The target was the DinB-like domain-containing protein from Leptonema illini.

Target sequence: MSAKPEISAFLALSHSDLTGAYTSGISKIHPGLADLTEEKADRTFEGAAGAWSCRMLLGHLLDAEMAFVHRMRRAVAEERPAFTVWQEDDFIDKGLYRSASIDETMQALRSLRNWTGSWLKSLAGEEFSRVGLHPQRGEQTVHTILSYCTWHLEHHAHFLDEKMKRLI

Starting minibinder sequence: MTEAERLKKEMFPIYRALLRALQKSGIIDPDEYSTQRGQADLAKAIENMTVEELKELKAELKAALKKYQ

Predicted structure:
Amino acid sequence: MSAKPEISAFLALSHSDLTGAYTSGISKIHPGLADLTEEKADRTFEGAAGAWSCRMLLGHLLDAEMAFVHRMRRAVAEERPAFTVWQEDDFIDKGLYRSASIDETMQALRSLRNWTGSWLKSLAGEEFSRVGLHPQRGEQTVHTILSYCTWHLEHHAHFLDEKMKRLI
Amino acid sequence: MTEAERLKKEMFPIYRALLRALQKSGIIDPDEYSTQRGQADLAKAIENMTVEELKELKAELKAALKKYQ
């Protein structure tokens, strides 16, 4: 069972240790997701596990990863770029994950983190201080964006564990 | 099913609708607070409420939903 992580723990890491935590975080996702029947993958929940099905939550992780990775790359490449935001529940309500393969989603997420992790390891230390502009949170450094990205996957890995308990 | 359990079950759809109205109004942060998280938070908050507290909260949620619809 995944412990619920605190963002402050990731923010406190060195650039190198944070990059390591980022690349290893994929292992926190419950391996039993791959074996769910379609009905169980699409089961929604009442109560403390949160509302979304496993398929929805995993799809959300991939969309969030794409957004975090793109923000970091823009912060390095551009000067103080303005970030966009999206409404997560619109993606759910529009049904964007309805036909998503759990295996393909996991492969994409793993591949994106491997690709991004290699880039982060090559990044000069001072580049982690480059910033982009979040419309509501203000300035975010690459280090901060990476910390939230790393935390976010592990945060939801906890909820996936809770959902799996209710499914088996 | 107990009265408390019934009230709790009745509140989740109301709260979900309220959260969606607040998201569309721009009052809450769109990429920080989802119905996934909101349902988990409500469940924890009401876990040990009395029947009377649940009745009061349900009425507050209904009034808030009516205000922001």

All structures and binding outcomes described here were computed rather than measured.

## Trial 1: R37D

With R37D, predicted binding was far stronger than for the starting design. R37, in binder helix 2, had only grazed target W151 and H155, whereas aspartate hydrogen-bonded to H155 and rested against F159. A short hydrogen-bond acceptor apparently suited this histidine. Elsewhere, binder R16 gained a salt bridge to target D89, while binder Q23 lost its hydrogen bonds. This design became the template, the base for further substitutions.

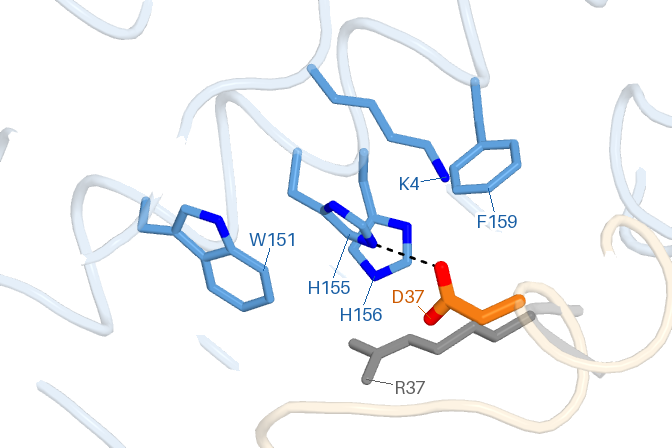
R37D near target W151, H155 and F159, with the old side chain gray, the new one orange and target residues blue. Dashes in these pictures mark polar contacts in a single prediction; a bond that most other predictions lack is treated as absent in the text.

## Trial 2: A43L

A43L, in helix 2, scored below the template. Leucine touched only target G47, as alanine had, while binder Q39 lost its hydrogen bonds to the backbone of target F45 and G47. The extra bulk may have disturbed the fit against this loop.

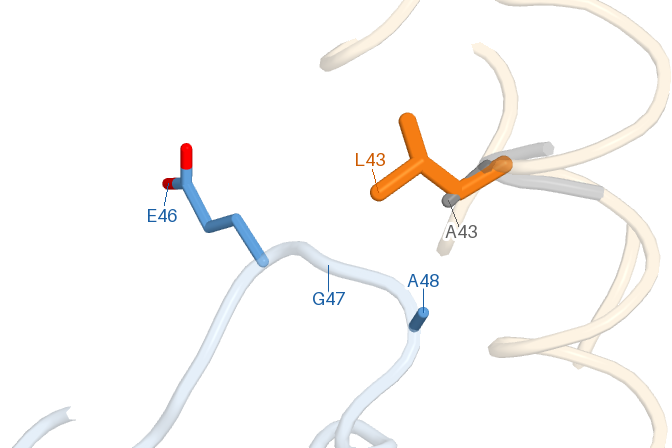
A43L beside target E46, G47 and A48.

## Trial 3: D37F

D37F was expected to reduce affinity. The ring lay against target W151, H155, H156 and F159, but the hydrogen bond to H155 disappeared, as did those from binder Q39 to target F45 and G47. Broader packing seemingly could not replace the polar contacts.

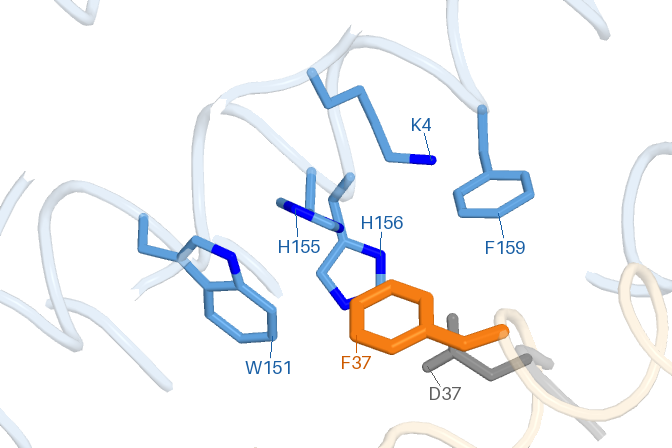
D37F with target W151, H155, H156 and F159.

## Trial 4: Q36K, Q39F and A40V

Together, Q36K, Q39F and A40V in helix 2 scored far below the template. Both glutamines had hydrogen-bonded to the backbone of the target's F45–W52 loop, and A40 had sat against target A48 and F159. The variant could not be placed reliably on the target, so no new contacts explained the result, and no single substitution could be blamed.

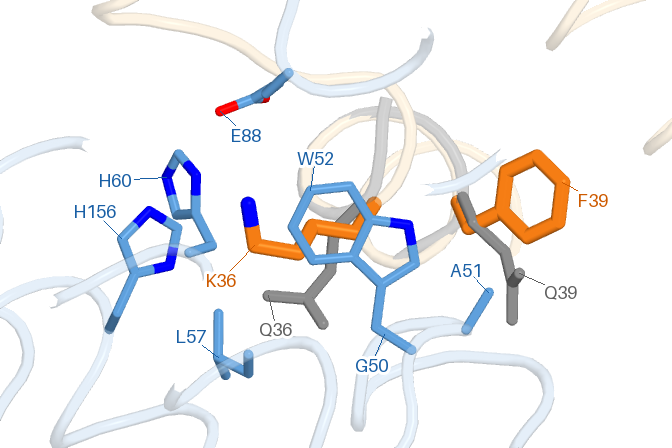
Q36K and Q39F with target G50, A51, W52 and H156.

## Trial 5: Q23Y

Predicted binding was weaker with Q23Y in helix 1. Tyrosine settled against target Q87, which glutamine had scarcely reached. Binder R20 gained a salt bridge to target D89, while binder D31 lost contact with target F68. These mixed changes did not clearly explain the decline.

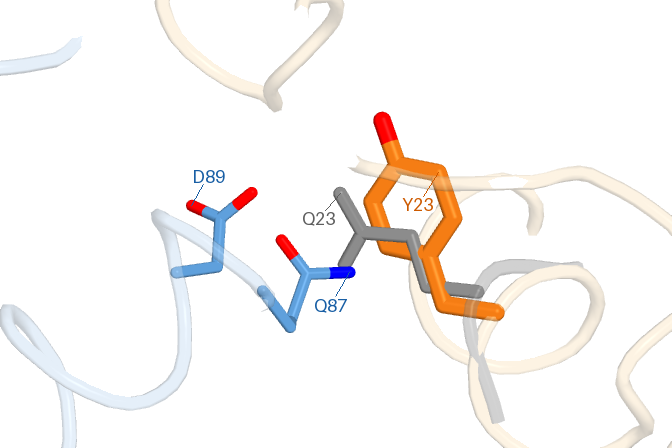
Q23Y near target Q87 and D89, with the old binder laid onto the new pose.

## Trial 6: Q39N

Q39N, in helix 2, scored level with the template and was not kept. The shorter amide retained the hydrogen bond to the backbone of target G47, lost those to F45 and A51, and lay against G50 and A51. Glutamine's fuller set of bonds appeared dispensable.

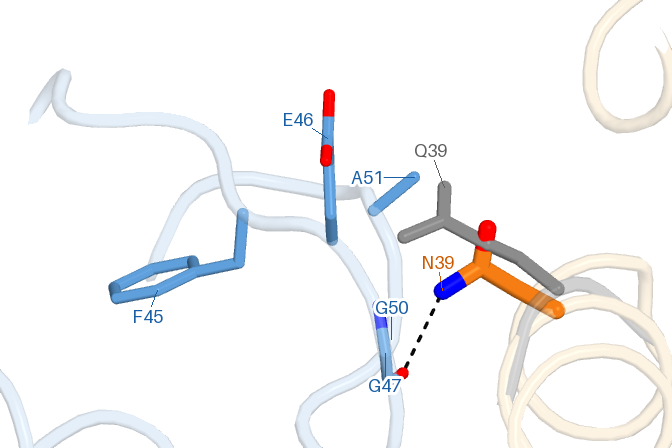
Q39N beside target F45, G47, G50 and A51.

## Trial 7: Q39A

Q39A left predicted binding essentially unchanged. Alanine touched target G50 but could make none of glutamine's side-chain hydrogen bonds, suggesting that they brought little net benefit over bonding to water. The template kept Q39.

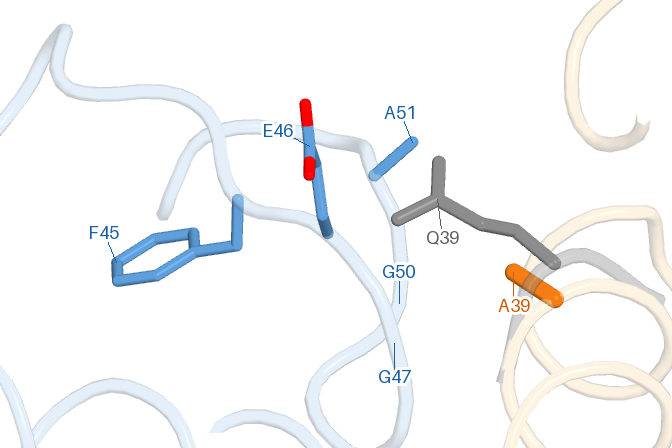
Q39A beside target F45, G47, G50 and A51.

## Trial 8: P30K

P30K, in the binder's loop, scored below the template. Proline had rested on target V85, whereas lysine reached W86 and formed a salt bridge with E88. Binder D31 also lost contact with target F68. Proline's restraint on the loop may have mattered more than the added charge pair.

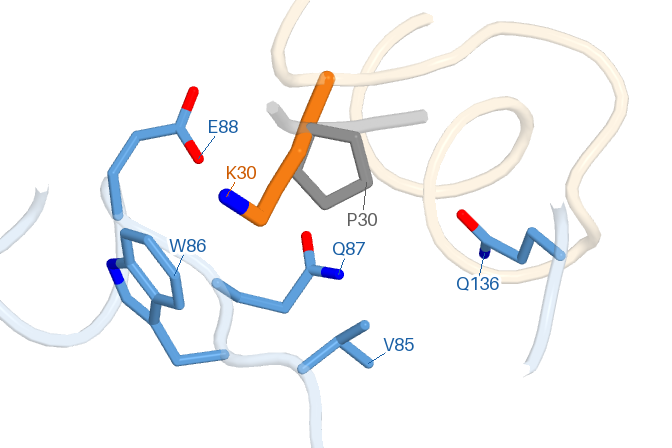
P30K with target V85, W86 and E88.

## Trial 9: Q36T

Q36T, in helix 2, was expected to reduce affinity. Glutamine had lain against target G50 and W52, hydrogen-bonding to the W52 backbone and to H156 and K163. Threonine only brushed the site, probably because its short, branched side chain could not reach those partners.

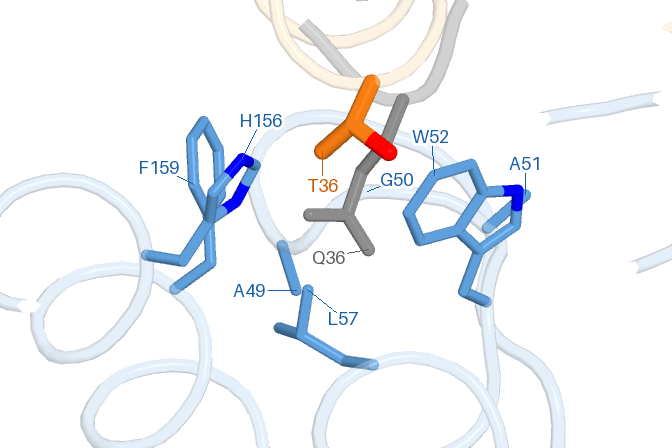
Q36T among target G50, W52, H156 and F159.

## Trial 10: K24R, D31E and Q39D

The combination of K24R, D31E and Q39D scored above the template and replaced it. In helix 1, R24 exchanged lysine's contact with target Q87 for a salt bridge to D90. In the loop, the longer E31 kept the links to target R71 and H134, left F68, and reached V85 and W86, hydrogen-bonding to the latter's backbone. In helix 2, D39 kept the bond to the target's G47 backbone but not those to F45 and A51.

Binder F12 and R16 also engaged the target's F45–G47 stretch, with R16 leaving target D89 and D93. The gain could not be assigned to any one substitution.

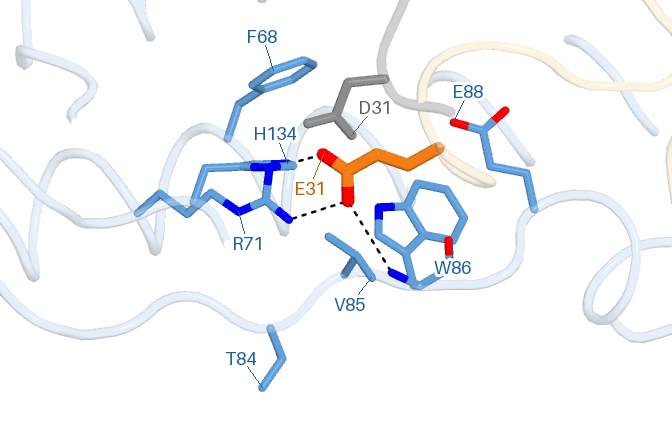
D31E with target F68, R71, V85, W86 and H134.

## Trial 11: R24K

The reversion R24K made no appreciable difference to predicted binding. Lysine lost the salt bridge to target D90 and found no stable partner, suggesting that the previous gain came mainly from E31, D39 or both. R24 stayed in the template.

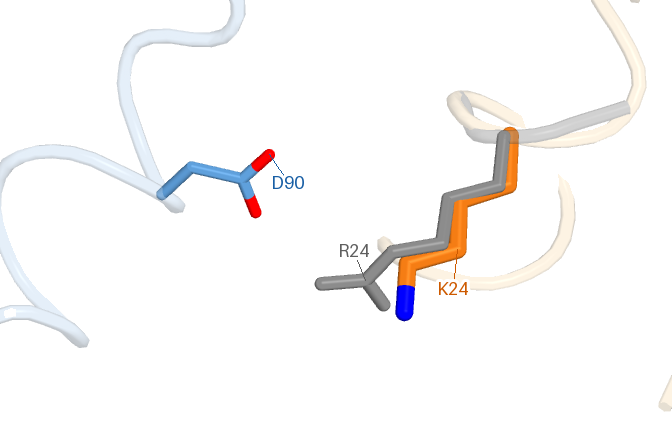
R24K near target D90.

## Trial 12: R20Y

With R20Y in helix 1, predicted binding was far weaker. Tyrosine stayed against target D89 and hydrogen-bonded to D90, but arginine's salt bridges to D89 and D93 were gone. Binder K9, F12 and R16 also lost contacts at target F45 and E46. The acidic patch likely favored a positive charge, which may also have held helix 1 in place.

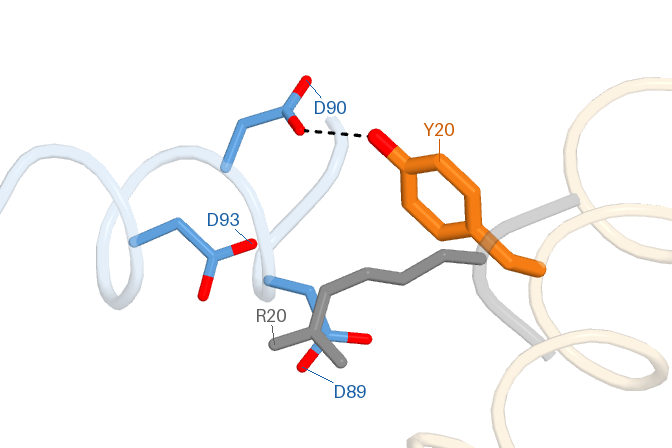
R20Y with target D89, D90 and D93.

## Trial 13: Q36A

Q36A scored far below the template. In this template, glutamine had hydrogen-bonded to target K163 and the backbone of A49, A51 and W52, while fitting against G50, W52 and L57. Alanine touched only target F159. As with threonine, the loss pointed to a polar anchor at this position.

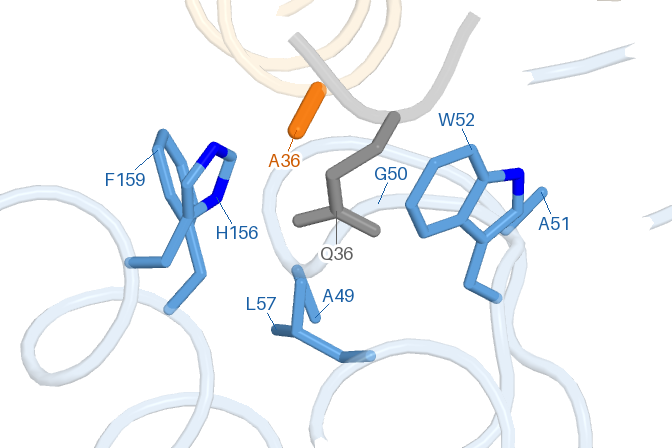
Q36A among target A49, A51, W52, L57 and F159.

## Trial 14: Q36D

Q36D was expected to enhance affinity and entered the template. Aspartate preserved the hydrogen bonds to the backbone of target A51 and W52 and turned the hydrogen bond with K163 into a salt bridge. Though shorter than glutamine, it plausibly gained by pairing with the lysine while still accepting backbone hydrogen bonds. Binder E31 also gained a salt bridge to target R137, and binder E32 a hydrogen bond to target Y148.

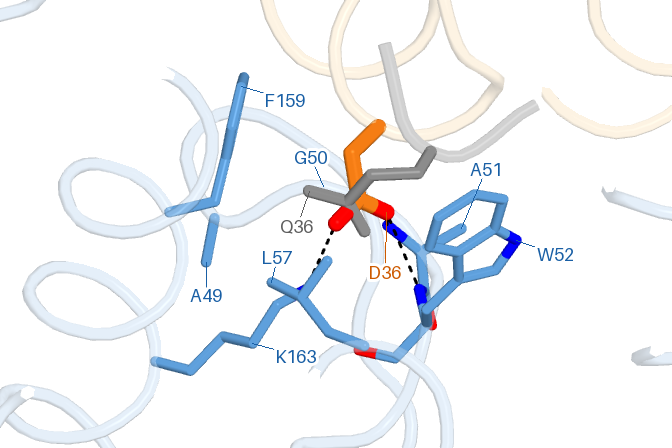
Q36D among target A51, W52, F159 and K163.

## Trial 15: P30E

Predicted binding weakened with P30E. Glutamate touched target E88 just as proline had, so the contacts offered no explanation. Charge repulsion was possible, but lysine had also scored below proline, making lost loop rigidity the simpler inference.

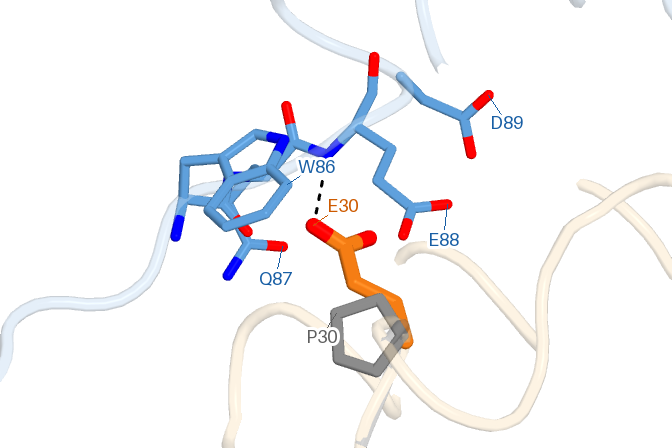
P30E near target W86, Q87, E88 and D89.

## Trial 16: F12K, D36L and D39N

F12K, D36L and D39N together scored far below the template. In helix 1, K12 traded packing against target E46 and G47 for a salt bridge to E46. In helix 2, N39 kept only the bond to the target's G47 backbone. L36 still fitted against target G50, W52 and F159 but lost the backbone hydrogen bonds and the K163 salt bridge. Earlier trials made position 36 the likeliest cause, although this one did not isolate it.

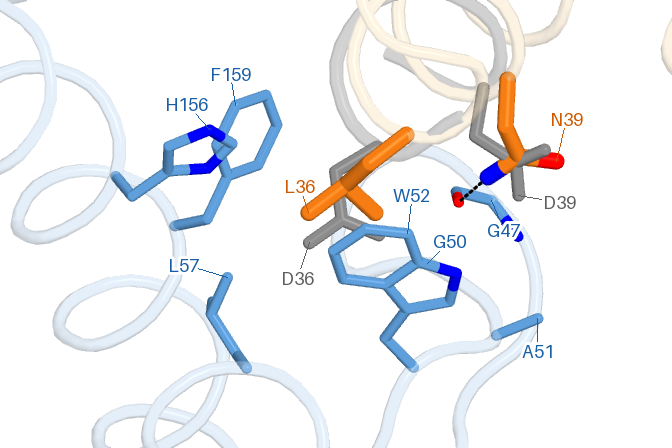
D36L and D39N with target G47, G50, A51, W52 and F159.

## The final design

The best design came from trial 14. It carried K24R, D31E, Q36D, R37D and Q39D, had a confidently modelled interface, and scored far above the starting design.

Final sequence: MTEAERLKKEMFPIYRALLRALQRSGIIDPEEYSTDDGDADLAKAIENMTVEELKELKAELKAALKKYQ

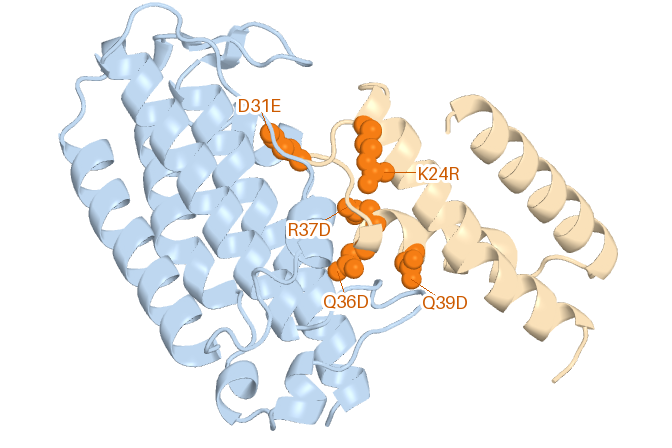
The final complex, with the target pale blue, the binder pale orange and side chains that differ from the start as orange spheres.

The predictions favored a binder with neighboring aspartates in helix 2: D36 to engage the target's A51–W52 backbone and K163, and D37 to hydrogen-bond to target H155. They also favored arginine at binder position 20, facing target D89 and D93, and proline at loop position 30. Binder E31 fitted among target R71, H134 and R137, though its benefit was never isolated. Binder position 24 accepted lysine or arginine, and position 39 tolerated smaller side chains.

Predicted binding was weaker with threonine or alanine at position 36, aromatic rings at 20, 23 or 37, a charged residue at 30, and leucine at 43. Overall, the predictions favored well-placed charges and hydrogen bonds over added hydrophobic bulk.